Engineer: The target is a putative toluene tolerance protein from Neptunomonas.

Target sequence: MQRFFLTFLLGMSLAFQPLTAQATWQEASVQVRQTIEDMIVVIDEHRAQEPVDLQSVTQDIETIVDRDVDFGYISKWVMGKYYRQASDVQRNKFAVVFKQTLIRTYAKSLLEFDVDTYDLVKANSVSPVDSKQIVSVNVVSKAGVGYTLVNYMVKSDGHWKLVNVMLNGINLRITFQNQFYEMMQRSRYDVGRVVDSWEAKIDDKQTKS

Starting minibinder sequence: MDGWGELFLSMDPEEAKEFAEGYLKMKGLDKMSKEEAEEWFKKKIDSGELSPNQLKFIKAIYKYYQSTRK

Predicted starting complex, target first:
Amino acid sequence: MQRFFLTFLLGMSLAFQPLTAQATWQEASVQVRQTIEDMIVVIDEHRAQEPVDLQSVTQDIETIVDRDVDFGYISKWVMGKYYRQASDVQRNKFAVVFKQTLIRTYAKSLLEFDVDTYDLVKANSVSPVDSKQIVSVNVVSKAGVGYTLVNYMVKSDGHWKLVNVMLNGINLRITFQNQFYEMMQRSRYDVGRVVDSWEAKIDDKQTKS
Amino acid sequence: MDGWGELFLSMDPEEAKEFAEGYLKMKGLDKMSKEEAEEWFKKKIDSGELSPNQLKFIKAIYKYYQSTRK
Repeated sequence: MQRFFLTFLLGMSLAFQPLTAQATWQEASVQVRQTIEDMIVVIDEHRAQEPVDLQSVTQDIETIVDRDVDFGYISKWVMGKYYRQASDVQRNKFAVVFKQTLIRTYAKSLLEFDVDTYDLVKANSVSPVDSKQIVSVNVVSKAGVGYTLVNYMVKSDGHWKLVNVMLNGINLRITFQNQFYEMMQRSRYDVGRVVDSWEAKIDDKQTKS
Repeated sequence: MDGWGELFLSMDPEEAKEFAEGYLKMKGLDKMSKEEAEEWFKKKIDSGELSPNQLKFIKAIYKYYQSTRK
């Protein structure tokens, strides 16, 4: 609740803005704050335990991202032009593998990052569609390392969910689509082989760094 | 420039159409004469100030405008 005491309520009392436009961005920003705060709590609790149980932290992260991230939409977009030629079994398998690989990738980084502060920054322009919002976050670790997260949020069925993020200017959904397309080319366009090998290829790059 | 171009490039076709219509309305292009709107797009496209992705975005909006306005 300290975020409500620090600045925001006083600022809102001084502004005359269209209620619909401001309220919609504010709704998305509240969801982003909740996701960040829940993630910080989970990561801090696990970091305090030595040794860290990576499987346990991954399960806790998965609970949050299942609620707040639209992996069905993201994984479909990552498959891109190859989605339609995939079977339902292959599509469902990829959605699971993509989510699990992504969580493992971020779990290690989140454990090491140790958030000090973060600030939400409204986008420079008004959203053309109220149900789609950009919520930018500047986050700084206790070691002084900073990142900018540009969160693309979509409201569907009463819930704001993350559908893409730019991390320091790198569009992660495009990055993963490029990886999927490259793997398709190398597999001679065998969707099944790409889906089956997706996790192993990510693990190999992570273990070498 | 706005940050919405990057989001647009990653939308499915139905979302992209809804977004494009919202963009036209936000910029007031839906209330301009056809000649005024064409000039607005020409100035944006020919400005030399747009990144490759921003240019792709504006050209896609222009194509949507042409397909939906007479």

Analyst: Every structure and outcome here comes from computational prediction, not measurement.

Engineer: Could Glu6→His with Glu18→Tyr cost the binder some of its grip?

Analyst: Yes, the predicted grip loosens, so the starting design stays. The binder's Glu6 lies against target Tyr152 and Met166, while its Glu18 touches target Val129 and forms a salt bridge with Lys132. Losing that charge pair may matter, but the variant has no reliable pose to inspect.

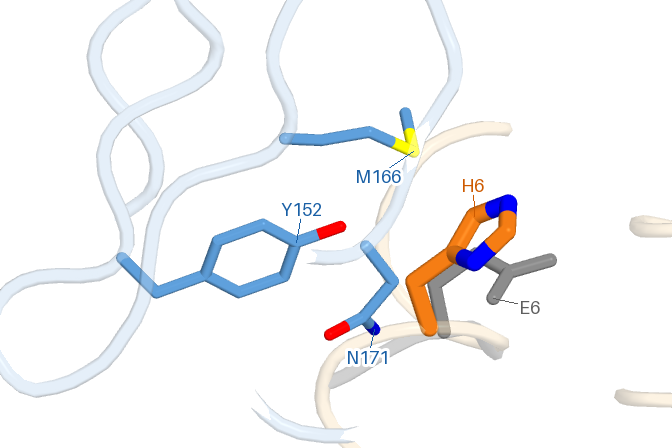
Glu6→His, with the old side chain gray, the new one orange, and target Tyr152, Met166 and Asn171 blue. Each close-up shows one of several predicted models, with close polar atoms joined by dashes; some don't hold up in repeat predictions, and the text doesn't count them.

Engineer: Are Leu9→Lys and Glu15→Ala likely to make the binder stickier?

Analyst: No, it is predicted to be far less sticky. Leu9 only grazes target Trp77, but Glu15, on the binder's second helix, hydrogen-bonds to target Tyr73 and rests against Lys132. Alanine cannot make that bond, a plausible cause, though the variant's placement is uncertain.

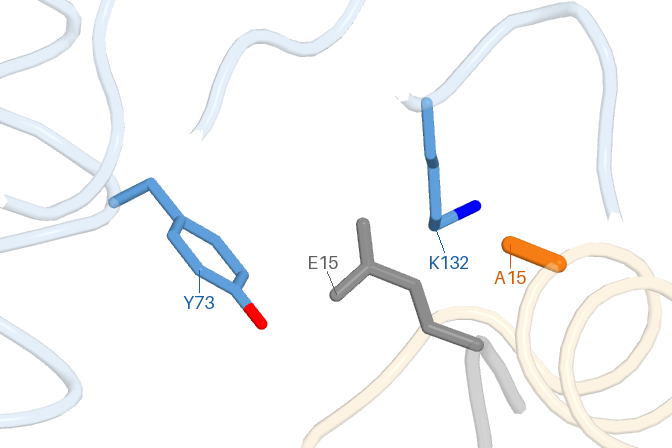
Glu15→Ala laid onto the earlier design's pose, beside target Tyr73 and Lys132.

Engineer: Give a verdict on Glu6→Ser with Glu18→Arg: tighter, looser or the same?

Analyst: About the same in the prediction, so neither is kept. Ser6 makes a backbone hydrogen bond with target Arg173, and Arg18 loses the salt bridge. The pose shifts, moving binder Trp4 from target Ser125, Ser127 and Pro128 toward Tyr152 and Val154. Gains may offset losses.

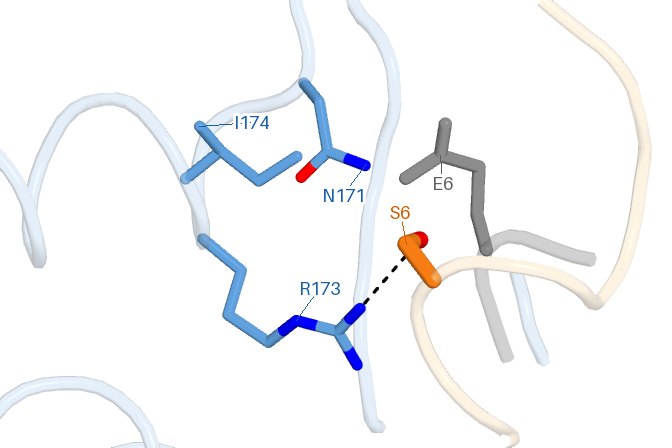
Glu6→Ser, with the old binder laid onto the new pose, near target Asn171, Arg173 and Ile174.

Engineer: Do Leu7→Trp and Ser10→Ile bring a gain of affinity?

Analyst: Yes, predicted affinity improves greatly, making this the best design so far. On the binder's first helix, Leu7 meets only target Tyr152. Trp7 also reaches the target's strand residues Lys132, Ile134, Val154 and Val163, and hydrogen-bonds to Tyr73. Ile10 lies against target Trp77 and Arg173 but gives up serine's hydrogen bonds. The broad indole seems to fill space that leucine leaves open, though neither replacement is tested alone.

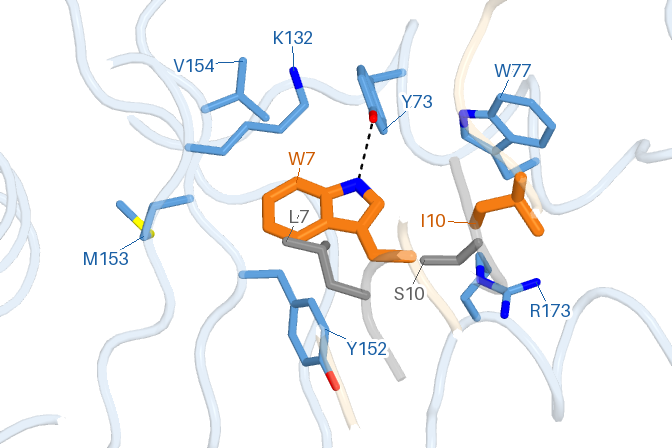
Leu7→Trp and Ser10→Ile among target Tyr73, Trp77, Lys132, Tyr152, Val154 and Arg173.

Engineer: Could Gly3→Tyr with Ile10→Ser weaken that design's grip?

Analyst: No, the modelled grip tightens, and this becomes the best design so far. Gly3 hardly reaches the target, whereas Tyr3 covers its hydrophobic Ile134, Val150 and Met166. Ser10 regains a hydrogen bond to target Arg173. Either could help, even as binder Glu18 and Phe19 leave target Val129.

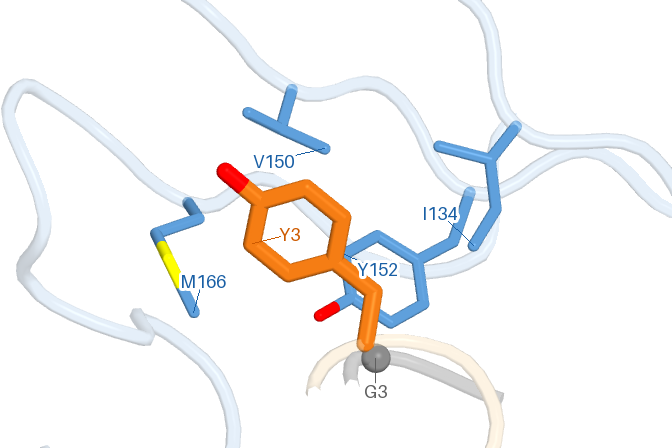
Gly3→Tyr beside target Ile134, Val150, Tyr152 and Met166.

Engineer: Would Met1→Leu, Asp12→Phe, Glu15→Lys and Met26→Asn make it stickier?

Analyst: No, it is expected to be far less sticky, with no dependable pose. Binder Asp12 and Glu15 pair with target Lys76 and Lys132, and both negative charges disappear. Binder Met26, against target Val126 and Pro128, also turns polar. Any of these could contribute, while Met1 has little contact to lose.

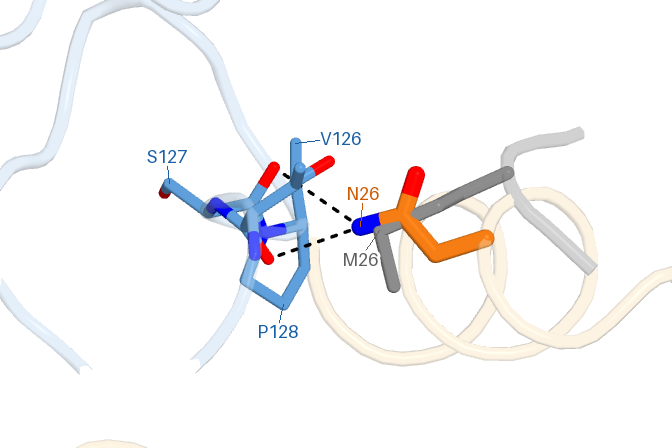
Met26→Asn near target Val126, Ser127 and Pro128.

Engineer: Tighter, looser or the same with Trp4→Glu and Trp7→Lys?

Analyst: Far looser, by prediction. Binder Trp4 hydrogen-bonds to target Ser125 and lies between that loop and the strand carrying Ile134, while binder Trp7 covers the neighbouring strands. Charged chains probably substitute poorly for these large rings, although the new arrangement is unresolved.

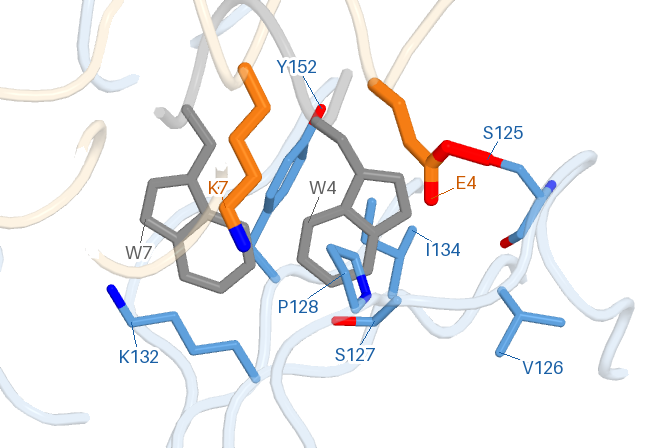
Trp4→Glu and Trp7→Lys with target Ser125, Pro128, Lys132, Ile134 and Tyr152.

Engineer: Is Met1→Asp with Trp4→Tyr a gain-of-affinity change?

Analyst: No, computed affinity is about unchanged, and the pair is not carried forward. Asp1 loses methionine's faint touch on target Asn124. Tyr4 lies along the target loop from Ser125 to Pro128 and hydrogen-bonds to the Ile134 backbone instead of Ser125. Another aromatic hydrogen-bond donor apparently serves about as well.

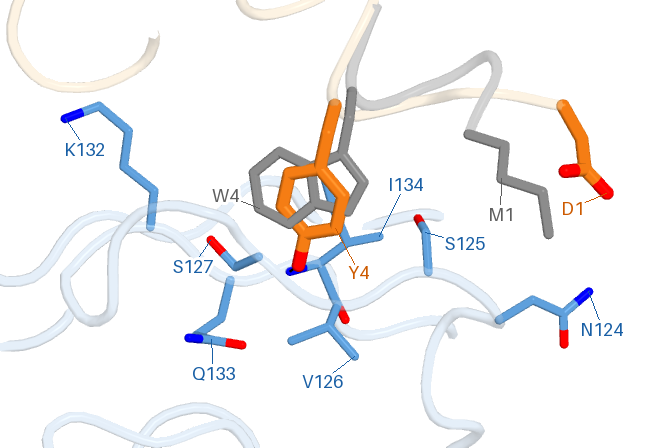
Trp4→Tyr and Met1→Asp near target Asn124, Ser125, Ser127 and Ile134.

Engineer: Could Met1→Glu and Glu15→Arg cost some grip?

Analyst: Yes, the predicted grip loosens sharply. Neither new side chain holds a steady contact. Glu15's links to target Tyr73 and Lys132 vanish, as does binder Asp12's salt bridge to target Lys76. I suspect the charge reversal, which puts arginine near a positive lysine.

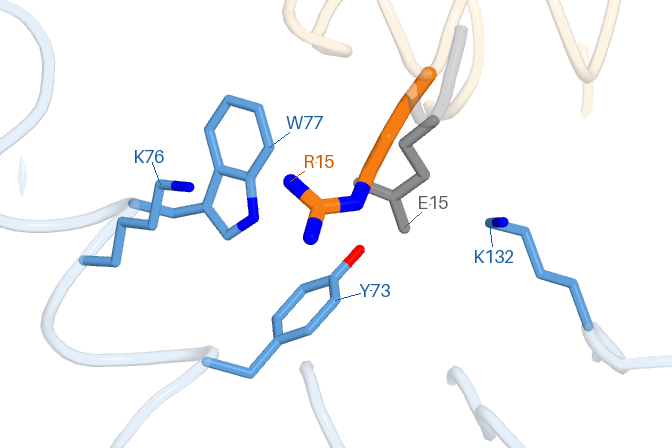
Glu15→Arg beside target Tyr73, Lys76, Trp77 and Lys132.

Engineer: Is a variant with Tyr3→Phe and Met11→Phe likely to be stickier?

Analyst: No, it is modelled as less sticky. Phe3 still covers target Ile134, Val150 and Met166, and Phe11, in the loop after the binder's first helix, still meets target Lys132. The contacts do not explain the decline.

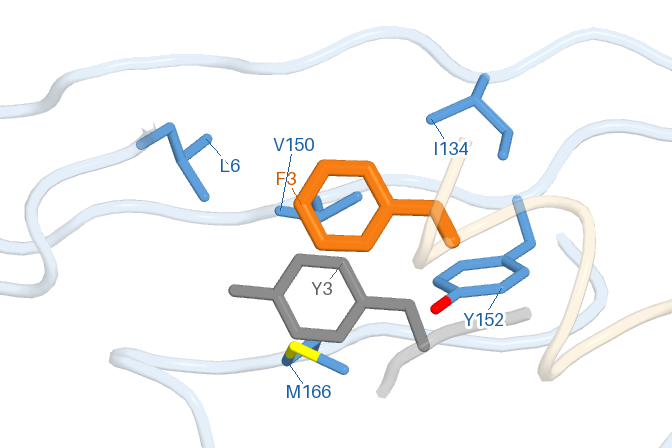
Tyr3→Phe with target Ile134, Val150, Tyr152 and Met166.

Engineer: What is the verdict on Tyr3→Asp, Glu6→Leu, Trp7→Phe and Lys70→Gln?

Analyst: Looser binding is predicted. Asp3 largely leaves the hydrophobic patch. Leu6 touches target Tyr152 but loses glutamate's current polar links to target Asn171 and Arg173. Phe7 keeps tryptophan's packing partners without its hydrogen bond to target Tyr73. Binder position 70 stays off the interface, and the other losses cannot be separated.

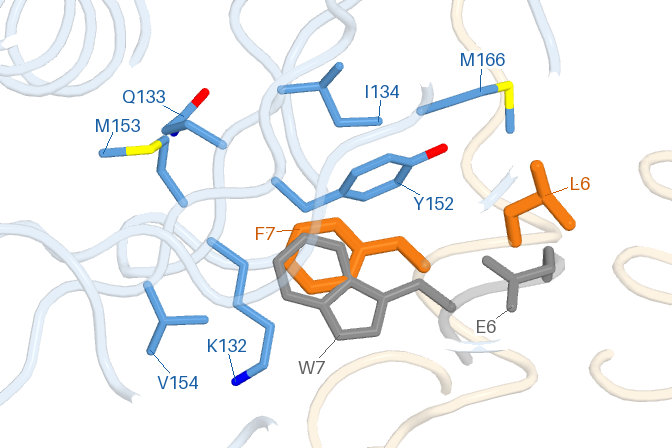
Trp7→Phe and Glu6→Leu among target Lys132, Ile134, Tyr152, Val154 and Met166.

Engineer: Does Met1→Glu with Tyr3→Phe raise affinity?

Analyst: No, predicted affinity stays about level, so neither is adopted. Glu1 finds no lasting partner, and Phe3 keeps tyrosine's contacts. The hydroxyl therefore looks dispensable, which points to Met11→Phe as the likelier problem in the earlier Phe3 variant.

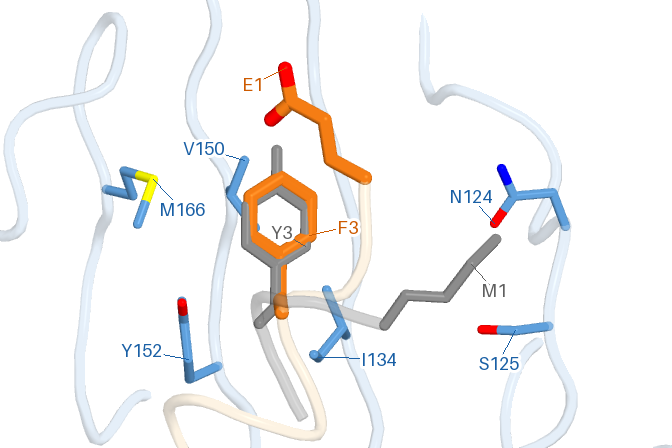
Tyr3→Phe and Met1→Glu near target Asn124, Ile134, Val150 and Met166.

Engineer: Might Glu15→Leu and Phe19→Asn cost the binder grip?

Analyst: Yes, the computed grip loosens greatly, and no clear pose emerges. Leucine cannot reproduce glutamate's polar bonds to target Tyr73 and Lys132, and asparagine lacks the ring that Phe19 sets against target Pro128. Both losses may count.

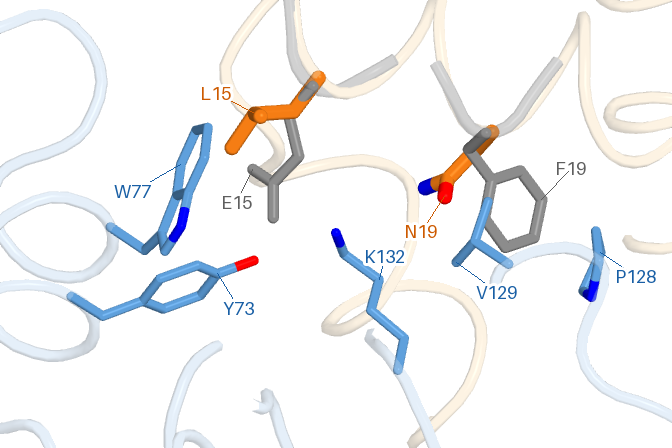
Glu15→Leu and Phe19→Asn laid onto the earlier design's pose, with target Tyr73, Pro128, Val129 and Lys132.

Engineer: Are Trp4→His, Trp7→Val, Gly22→Phe and Met26→Ser likely to add stickiness?

Analyst: No, the prediction is far less sticky. Both tryptophans and Met26 shrink, presumably uncovering the target's strands and loop. Phe22 adds bulk where glycine skims target Pro128 and Val129, so crowding is possible too. Without a trustworthy pose, these remain guesses.

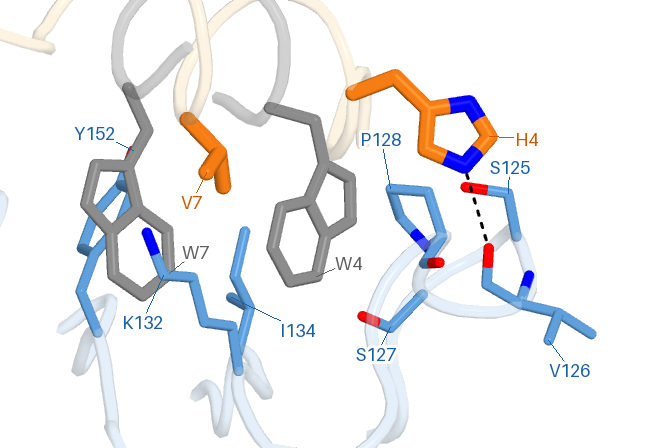
Trp4→His and Trp7→Val beside target Ser125, Pro128, Lys132, Ile134 and Tyr152.

Engineer: Your verdict on Met1→Asp, Trp4→Tyr, Phe57→Met and Tyr62→Ala?

Analyst: Tighter in the prediction, and all four enter the best design so far. Asp1 now hydrogen-bonds to target Ser125 and the backbone of Asn124 and Ser125. Tyr4 bonds to the target's Ile134 backbone, and binder Tyr3 gains target Ala123, though binder Trp7 leaves target Val163. The first two replacements were neutral as a pair, so those on the binder's fourth helix appear to matter. Neither has a steady target contact, and how they help is unclear.

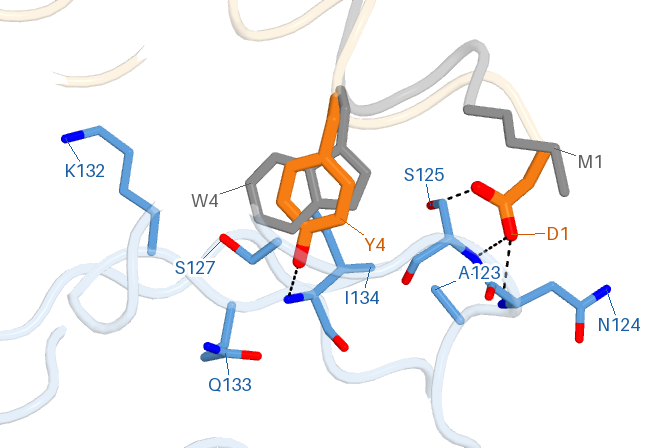
Trp4→Tyr and Met1→Asp with target Ala123, Asn124, Ser125 and Ile134.

Engineer: Do Asp1→Asn, Tyr3→Phe, Glu6→Lys and Met11→His give a gain of affinity?

Analyst: No, they greatly reduce predicted affinity. Asn1 loses the loop hydrogen bonds, Phe3 covers less, Lys6 drops glutamate's bonds to target Tyr152 and Asn171, and His11 leaves target Lys132. Binder Trp7, Ser10 and Asp12 lose polar links too, so no single cause stands out.

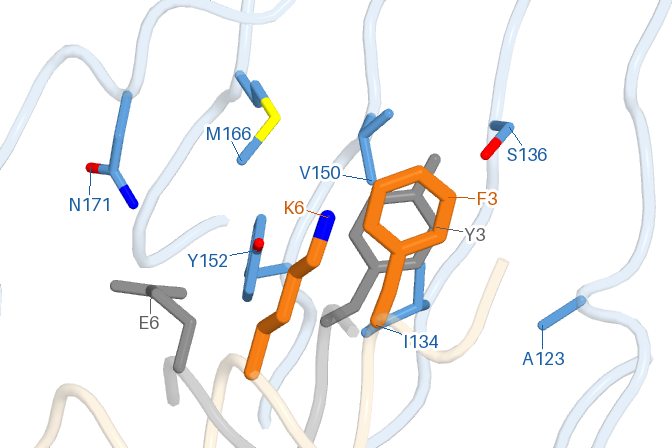
Tyr3→Phe and Glu6→Lys near target Ile134, Val150, Tyr152, Met166 and Asn171.

Engineer: Could Leu9→Phe, Glu15→Asp, Phe19→Leu and Met26→Ala loosen the grip?

Analyst: Yes, the modelled grip is far looser, and the placement is unreliable. Asp15 keeps the charge but may be too short for target Tyr73 and Lys132. Leu19 and Ala26 offer less surface to the target loop around Pro128, which could equally explain it. Binder Leu9 has no stable contact to lose.

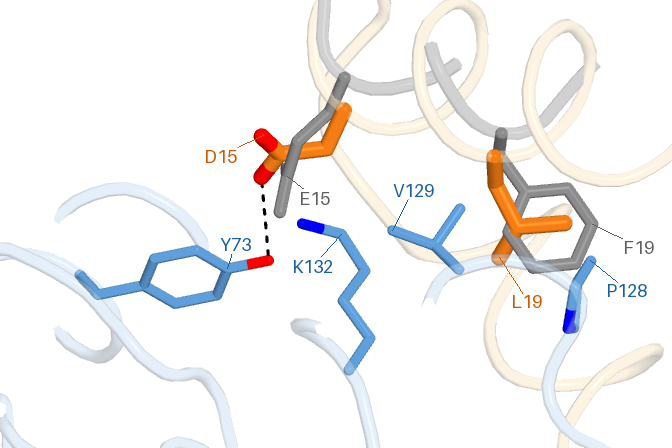
Glu15→Asp and Phe19→Leu beside target Tyr73, Pro128, Val129 and Lys132.

Engineer: Is Glu6→Phe with Phe19→Met likely to make the binder stickier?

Analyst: No, it is predicted to be much less sticky. Phe6 touches target Met166, Asn171 and Ile174 but forfeits glutamate's hydrogen bonds, while Met19 keeps phenylalanine's partners. Binder Trp7 loses its bond to target Tyr73, and binder Asp1 its bond to the target's Ser125 backbone. The added packing apparently does not compensate.

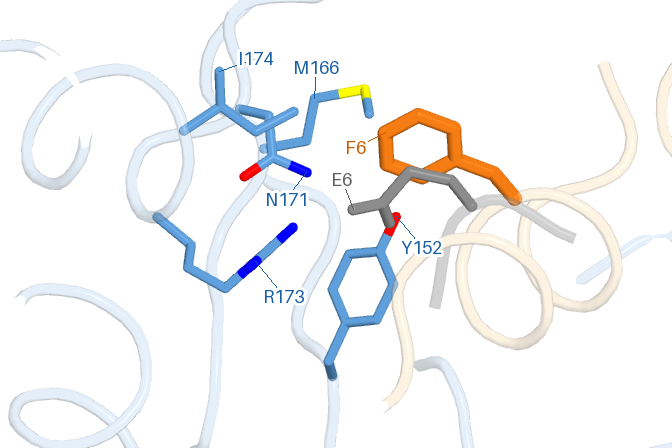
Glu6→Phe among target Tyr152, Met166, Asn171, Arg173 and Ile174.

Engineer: Which design is best overall?

Analyst: The one carrying Met1→Asp, Gly3→Tyr, Trp4→Tyr, Leu7→Trp, Phe57→Met and Tyr62→Ala. Its interface is confidently modelled, and its predicted binding is far better than the starting design's.

Final sequence: DDYYGEWFLSMDPEEAKEFAEGYLKMKGLDKMSKEEAEEWFKKKIDSGELSPNQLKMIKAIAKYYQSTRK

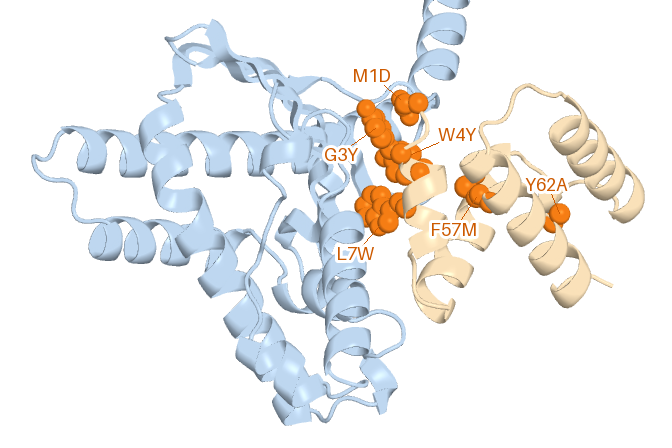
The whole final complex, with the target pale blue, the binder pale orange, and side chains that differ from the start as orange spheres.

Engineer: What does this target want from a binder?

Analyst: The predictions favor aromatic rings on the binder's first helix. Position 3 takes tyrosine or phenylalanine over target Ile134, Val150 and Met166. Position 4 takes tyrosine or tryptophan beside the target's Ser125 loop. Position 7 suits tryptophan, which both covers the strands and hydrogen-bonds to target Tyr73.

Around those rings, they favor binder Glu15 facing target Tyr73 and Lys132, binder Asp12 facing target Lys76, and hydrogen bonds from binder Asp1, Glu6 and Ser10. The binder's Met11 rests on target Lys132, and its Phe19, Tyr23 and Met26 supply bulky, largely hydrophobic cover for target Pro128.

They argue against replacing Glu15, putting small or charged residues in place of the rings, trimming the cover on Pro128, or trading hydrogen bonds for bulk. Every variant that changes Glu15 fares far worse, but all replacements come in combinations, so each preference for a single position remains an inference.